Student: The target is an S-protein homolog from Handroanthus impetiginosus, with this sequence: MAHILKKSVLFFLLYQFFFLQPMAKKCFLTDRFEVHVLNALPPNSPPLFAHCASGDDDLGNRTLSYPNQEFHWSFCESILHNTFFFCTLSWGPKHTYLIAYKSGWNSKCPSFVCTFAAKTDGIYFSGEIPVALKKVINW

The starting design is a 92-residue minibinder: QDEEEELEAEFDRLLDEFEALRRNGGKPDSEEALRIAEDMADVALKLKKVLEEKGNPSQFKYYRSVVRYVFPSYFGNADDEEPVKAFLERLA

This is the structural model for those sequences.
């Protein structure tokens, strides 16, 4: 009886540990990544338009009208390593394309957060927190 | 299988070439970039057949997504989407 109750308490504690984790959504067996697209343009600029998609998802058109406004999404890395997100960005007459995430980007985004920021001269990237932006693509 | 591995390696090499072109200031709609994108689409079509034969169609989603990415007319101008849409439907 005492041995059975001890095992039941252990299973209950393990259940609490594995299934009642903090409210943040968790992935089974893989890491959860988050991608941000940030308007880092000067005040009174035209809006930043973003359209991001993968093979399975179209995230729709997004309009970021104000400095420091952002759009983001999160996902679980695929066990099959077949994840690919891309974005088109437009700002007035300027436009560009970028890979927003690709399987294996644990090395590029060690924080599990990948940040792209549109500036006047191009697109900047950080995989760190605190964010440390570095230019990766010209307009 | 050796064929699949060779095709996957060729696809990855082509994507690296496309991204290198862009880092060096090449336009994604340039003649050189479009040639690389067409080569990638051809490799993707071969991969589609190999993956279907192996019963692993879920892996093809990755290659389809990359092909959509490297054809900039699909993402830079919605009015030009009909030829790209027909091409992607062949890959679907």
């Amino acid at each position: 009886m005492a041995h059975i109750l001890k095992k039941s308490v252990l299973f209950f504690l393990l259940y609490q540990f594995f299934f009642l984790q903090p409210m943040a959504k968790k992935c089974f067996l893989t890491d959860r990544f988050e991608v941000h697209v940030l308007n880092a343009l000067p005040p009174n600029s035209p809006p930043l338009f973003a359209h991001c998609a993968s093979g399975d998802d179209d995230l729709g058109n997004r309009t970021l009208s104000y400095p420091n406004q952002e759009f983001h999404w999160s996902f679980c890395e695929s066990i099959l390593h077949n994840t690919f997100f891309f974005c088109t960005l437009s700002w007035g007459p300027k436009h560009t394309y970028l890979i927003a995430y690709k399987s294996g980007w644990n090395s590029k985004c060690p924080s599990f957060v990948c940040t792209f920021a549109a500036k006047t001269d191009g697109i900047y990237f950080s995989g760190e927190i605190p964010v440390a932006l570095k230019k990766v693509i010209n307009w | 299988q050796d064929e699949e591995e060779e095709l996957e390696a060729e696809f990855d090499r082509l994507l690296d070439e496309f991204e290198a072109l862009r880092r060096n200031g090449g336009k994604p709609d340039s003649e050189e970039a479009l040639r690389i994108a067409e080569d990638m689409a051809d490799v993707a079509l071969k991969l589609k057949k190999v993956l279907e034969e192996k019963g692993n169609p879920s892996q093809f989603k990755y290659y389809r997504s990359v092909v959509r990415y490297v054809f900039p007319s699909y993402f830079g101008n919605a009015d030009d989407e009909e030829p790209v849409k027909a091409f992607l439907e062949r890959l679907a």

How does it sit?

Tutor: All structures here, and all judgments of stronger, weaker or unchanged binding, are computed rather than measured. Binder helix 3 lies across the target's strand residues F84, F86 and Y97 to I99, reaching its loops at S54 to D56 and N82. Helix 1 meets target T96, Y97, I99 and K102.

Student: What do the binder substitutions K61G, R64Y and F75Y do? K61 forms a salt bridge with target D56, R64 grazes G55, and F75 rests against F86.

Tutor: This mutant scores far below the start and has no reliable placement. Losing the salt bridge and putting flexible glycine in a helix may both contribute.

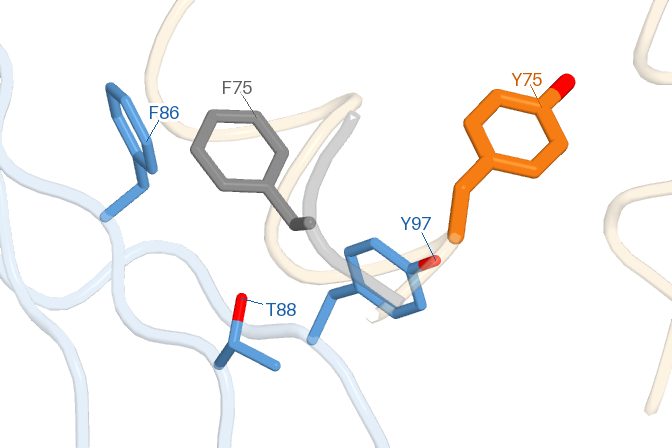
F75Y is shown on the earlier pose near target F86 and Y97, with the old side chain gray, the new orange and target residues blue. Dashes in these pictures mark polar contacts in a single prediction; the discussion ignores those that don't recur across predictions.

Student: And Q59L, Y62L and P72S? Q59 brushes target L80 and N82, Y62 lies against N82, F84 and K102, and P72 meets Y97.

Tutor: They come out far behind in the prediction, with the pose uncertain. Leucine may not cover what the tyrosine ring covers.

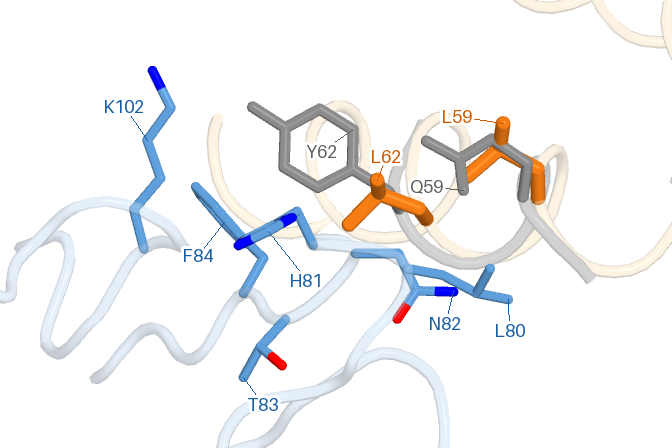
Y62L and Q59L are overlaid on the earlier pose near target L80, N82 and F84.

Student: Suppose Q59L comes with Y62R and R22M? R22 hydrogen-bonds to target T96 and the Y97 backbone.

Tutor: That is expected to reduce affinity sharply. No dependable arrangement emerges. Methionine cannot donate those bonds, and arginine at 62 might repel target K102.

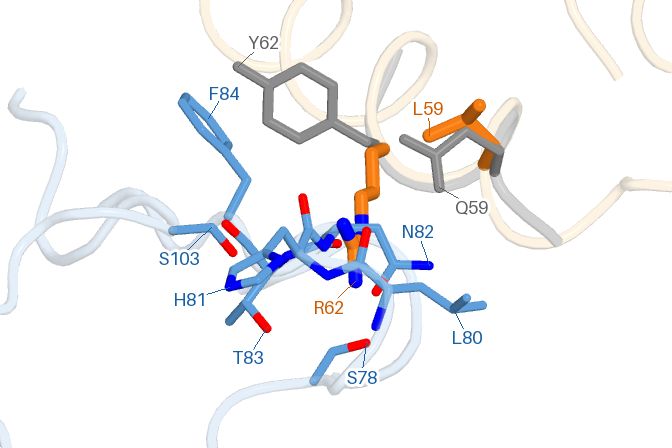
Y62R and Q59L appear on the earlier pose beside target N82 and F84.

Student: What about Q59L, K61E and Y69F? K61 pairs with target D56, while Y69 spans F84, F86, Y97, L98 and I99.

Tutor: The mutant scores far below the start, without a trustworthy pose. Glutamate facing the acidic D56 is a plausible cause, though it is not isolated.

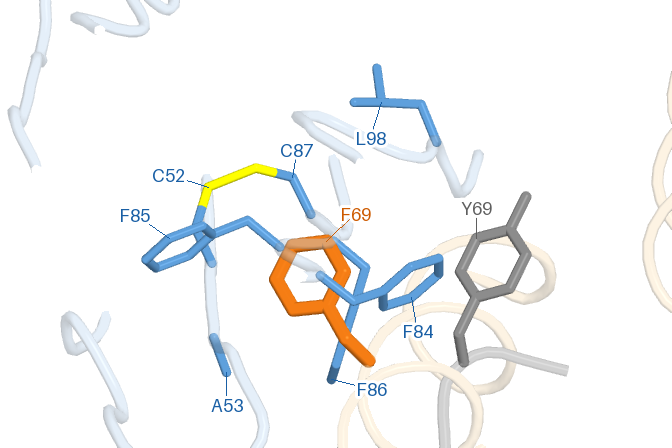
Y69F is laid onto the earlier pose among target F84, F86 and L98.

Student: And Y62N with P72N, replacing the rings that meet target F84 and Y97, respectively?

Tutor: The pair falls far behind in the prediction, and its docking is unclear. Small, polar asparagines probably suit these aromatic surfaces poorly.

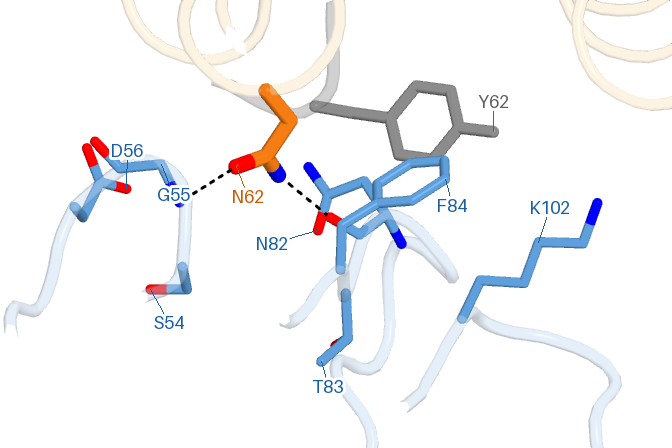
Y62N is shown with target N82, F84 and K102.

Student: How about Y69F and P72L? Y69 covers the target's hydrophobic strand patch, and P72 touches its Y97.

Tutor: They score about level with the start, which remains the running best. F69 keeps the same partners, and L72 meets target F86 instead. Binder S73 gains packing against Y97 while R22 and P28 lose theirs, and R22 loses its bond to T96. Gains and losses may cancel.

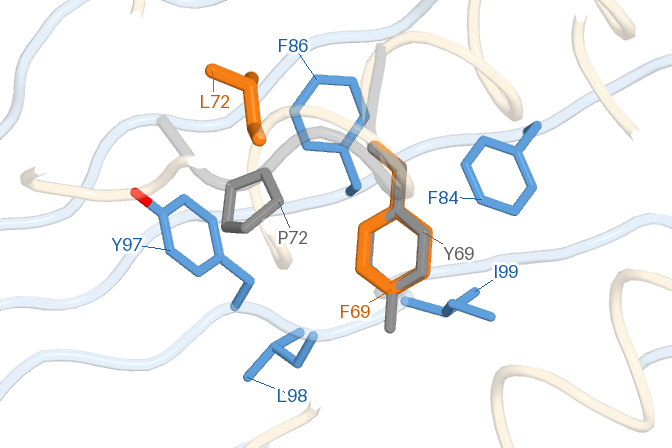
Y69F and P72L face target F84, F86 and Y97.

Student: What of Q59N and K61Y? The glutamine skims target L80 and N82, and the lysine pairs with D56.

Tutor: They are expected to reduce affinity greatly, and the binder's position is unresolved. Tyrosine lacks the charge that complements D56, which may matter.

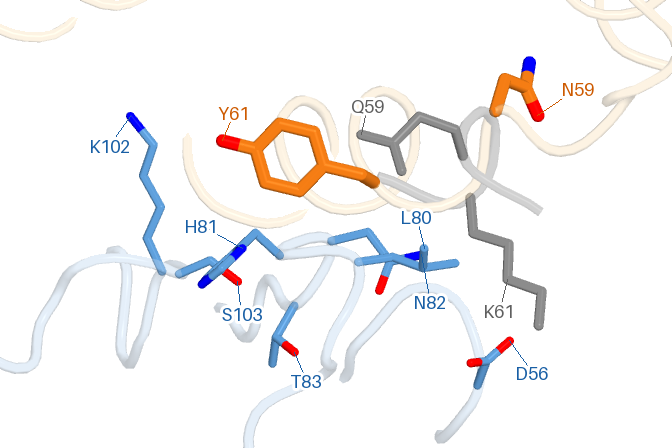
K61Y and Q59N are set on the earlier pose near target D56 and N82.

Student: And Y62H with R68K? Y62 contacts target N82, F84 and K102; R68 touches F86 and hydrogen-bonds to the S54 backbone.

Tutor: This scores far below the start, with no convincing pose. Both replacements are shorter and perhaps cannot reach the old partners.

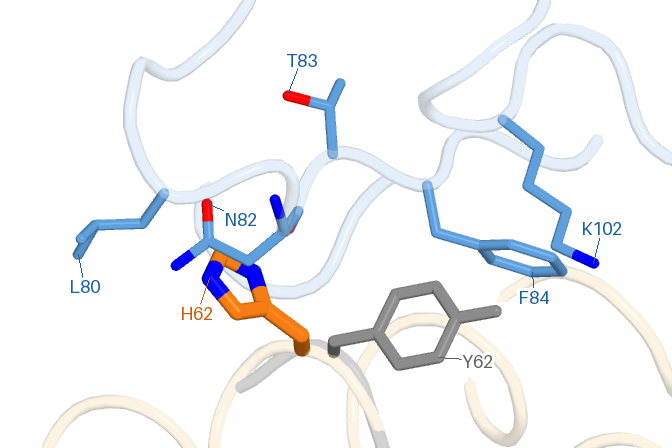
Y62H is overlaid on the earlier pose beside target N82, F84 and K102.

Student: What happens with V66I, P72L and F75R? The old residues touch target F84, Y97 and F86, respectively.

Tutor: This mutant comes out ahead in the prediction and becomes the running best. I66 stays against F84, L72 spans F86 and Y97, and R75 has no lasting contact. Target K102 gains a salt bridge from binder D12 and a hydrogen bond from Y62, while binder R22 and P28 stop packing against Y97. Larger aliphatic side chains may cover the aromatics better, but no single substitution can take the credit.

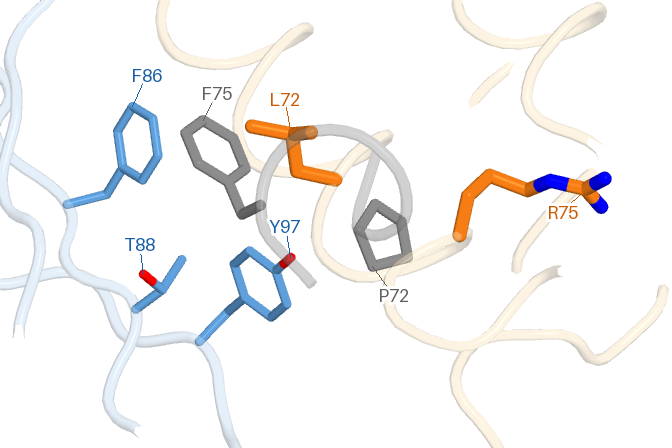
P72L and F75R appear beside target F86, T88 and Y97.

Student: On that background, what about Y62K and S73I? Y62 now touches target N82, T83 and F84 and bonds to K102; S73 meets Y97.

Tutor: They score far below the running best and cannot be placed reliably. Lysine removes the ring and may repel K102.

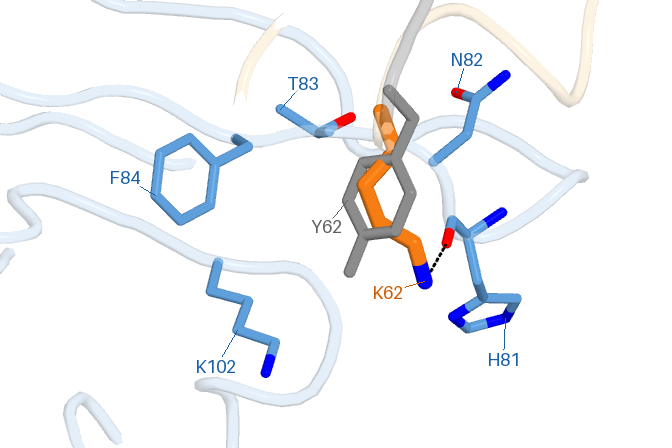
Y62K is drawn with target N82, F84 and K102.

Student: And L51E, K61P and Y62F? L51 has no regular target partner, K61 pairs with target D56, and Y62 bonds to K102.

Tutor: Together they are expected to reduce affinity. F62 keeps the packing against target N82, T83 and F84 but loses the hydrogen bond, and neither E51 nor P61 holds a contact. The missing polar links, or proline straining the helix, could explain it.

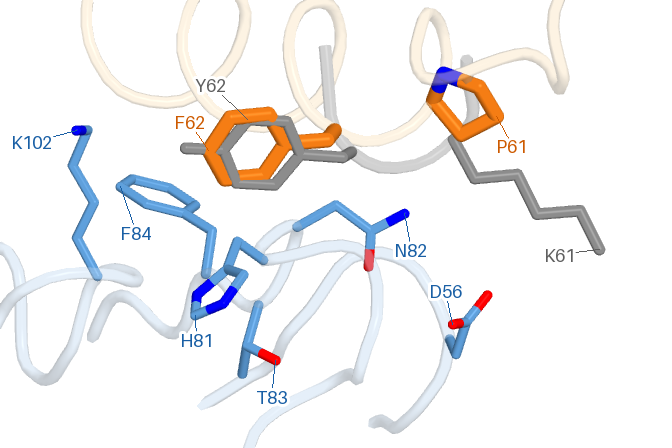
Y62F and K61P are shown near target D56, F84 and K102.

Student: What about S65K with the reversion I66V? S65 lightly touches target S54, G55, F84 and F86, and I66 sits against F84.

Tutor: The mutant comes out far behind in the prediction, its pose undetermined. Since the starting design docks with valine, lysine crowding a tight spot seems the likelier cause.

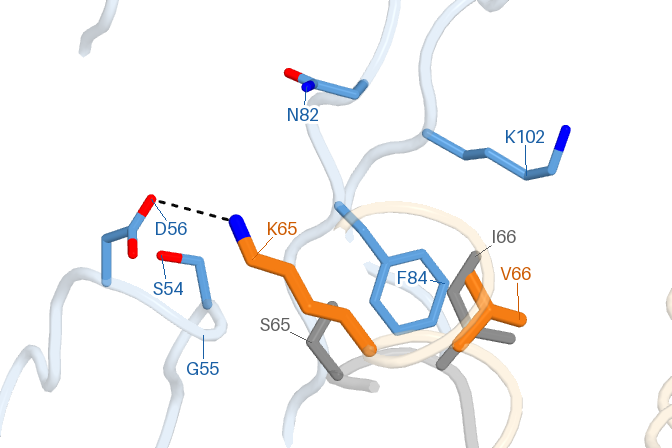
S65K and I66V appear with target S54, G55 and F84.

Student: And S65N at that same lightly touching position, with G26E, replacing a loop glycine that has no stable target contact?

Tutor: This scores above the running best, so both substitutions carry forward. N65 grazes the same residues, E26 stays unengaged, and binder K61 adds packing against target G55. These small differences do not clearly explain the gain.

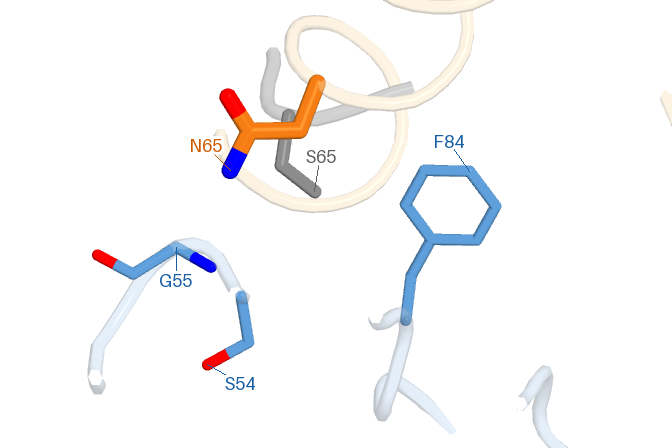
S65N is shown beside target S54, G55 and F84.

Student: How do L15D, E19V and Y69M fare? L15 touches target I99 and K102, E19 touches I99, and Y69 covers the strand patch.

Tutor: They are expected to reduce affinity severely, and no credible pose results. Placing a charge beside I99 while removing the central ring probably disrupts the hydrophobic packing.

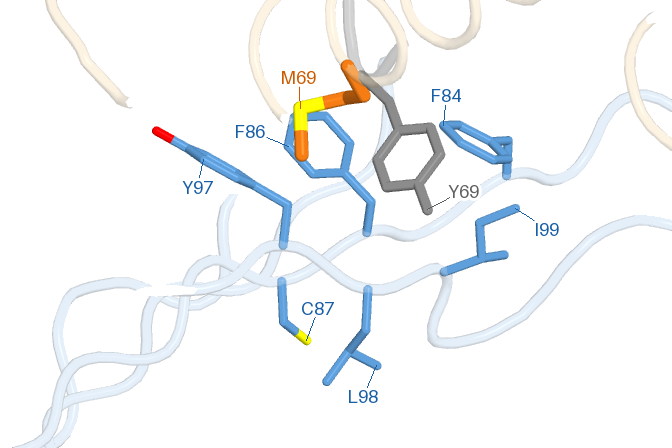
Y69M is laid onto the earlier pose among target F84, F86, Y97 and I99.

Student: And K61E with N65H? K61 contacts target G55 and D56, while N65 skims G55 and nearby residues.

Tutor: The pair comes out behind in the prediction. H65 settles against G55, but E61 has no persistent contact. Losing the salt bridge may outweigh the added packing.

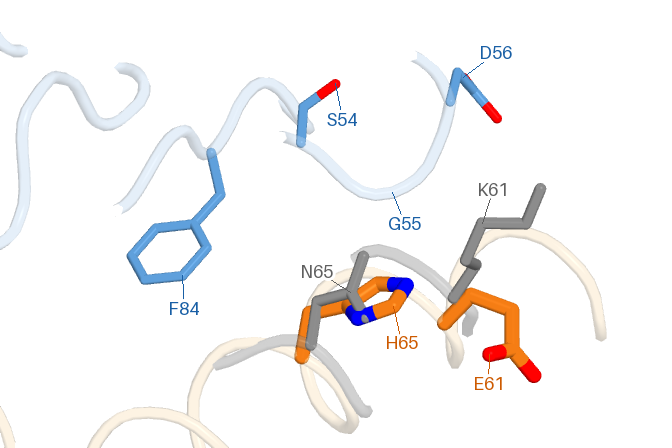
N65H and K61E are drawn near target G55 and D56.

Student: What about Y69F on the strand patch with N56L, at a binder loop position lacking any consistent target contact?

Tutor: It scores below the running best. F69 keeps its partners and L56 gains none. Binder Q59 shifts toward target L80, Y62 adds packing against K102, and L72 leaves F86. The earlier mutant pairing Y69F with P72L scores level, so the missing hydroxyl is not clearly responsible.

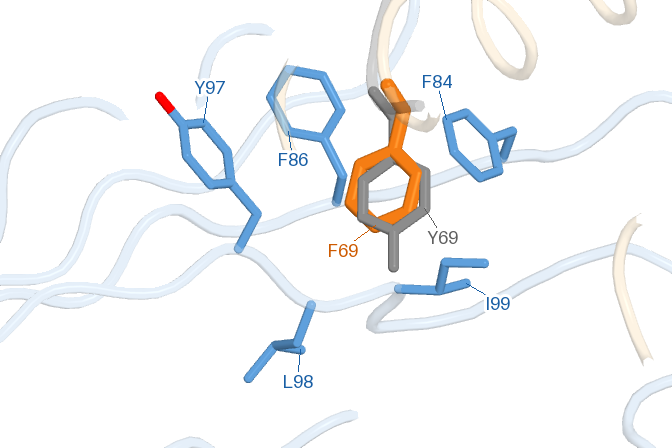
Y69F is shown among target F84, F86, Y97, L98 and I99.

Student: And E19V with S58R? E19 lies against target I99, and S58 brushes N82.

Tutor: They are expected to reduce affinity. R58 forms a salt bridge with target D56, but V19 hardly reaches I99. Short, branched valine may cost packing and helix stability that the new bridge cannot repay.

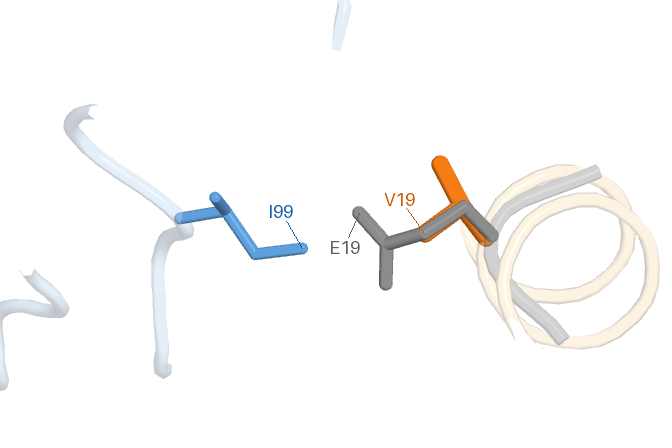
E19V appears opposite target I99.

Student: What do D12W and Y69K do? D12 pairs with target K102, and Y69 spans the strand patch.

Tutor: They come out far behind in the prediction, and the pose shifts. K69 touches target A53 and F86 and pairs with D58, while W12 meets N82 and F84. Binder D16 takes over the K102 bridge, and Q59 loses N82. Lysine's charge may favor leaving the hydrophobic patch, though tryptophan could also drive the move.

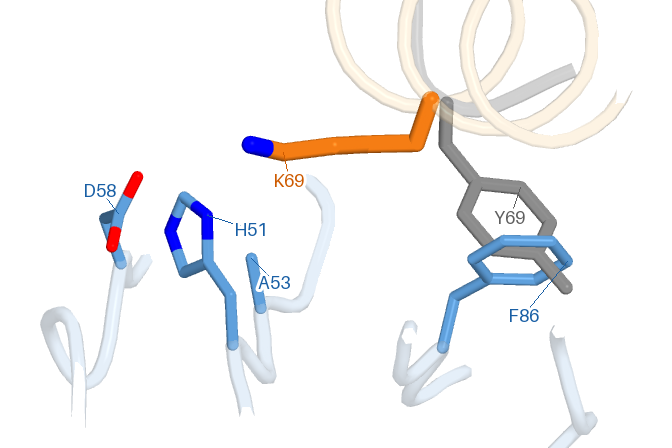
Y69K is shown near target A53, D58 and F86, with the old binder laid onto the new pose.

Student: And Q59L with Y62T? Q59 now hydrogen-bonds to target N82, and Y62 engages N82, T83, F84 and K102.

Tutor: This scores far below the running best. L59 rests against target L80 and N82. T62 touches N82 and bonds to its backbone but loses the other partners, and binder L72 loses F86. Threonine is probably too small to replace the ring.

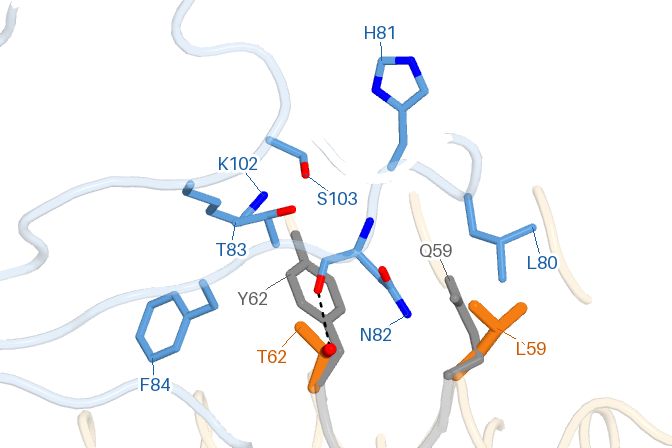
Y62T and Q59L appear with target L80, N82, F84 and K102.

Student: Which design is best overall?

Tutor: The one carrying G26E, S65N, V66I, P72L and F75R, which scores far above the start and has a confidently predicted interface: QDEEEELEAEFDRLLDEFEALRRNGEKPDSEEALRIAEDMADVALKLKKVLEEKGNPSQFKYYRNIVRYVFLSYRGNADDEEPVKAFLERLA

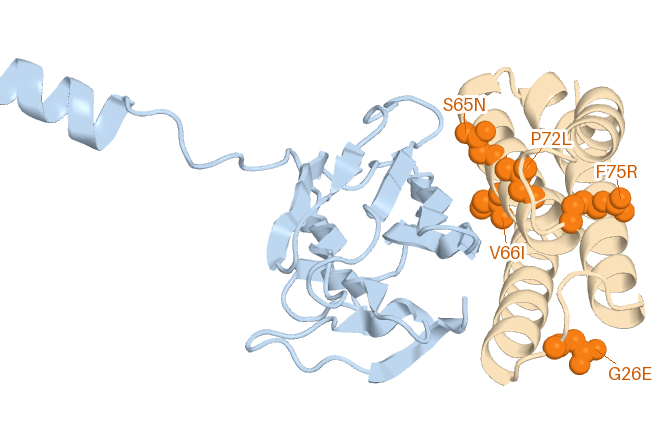
The final complex shows the target in pale blue and the binder in pale orange, with side chains changed from the start as orange spheres.

Student: So what does this target want from a binder?

Tutor: Substitutions come in groups here, so individual roles are inferred. The predictions favor hydrophobic cover over the target's strands: an aromatic ring at binder position 69, flanked by I66 on target F84 and L72 on F86 and Y97. At 62 they favor tyrosine, which both packs against F84 and hydrogen-bonds to target K102.

Around that core, they favor complementary charges, binder K61 facing target D56 and binder D12 facing K102, with a compact polar residue such as asparagine at 65. The best design also keeps L15 and E19 against target I99, and hydrogen bonds from R22 and Q59 to target T96 and N82. The predictions disfavor mutants that replace the tyrosine at 62, lose the ring at 69, remove the positive charge at 61, or put lysine at 65.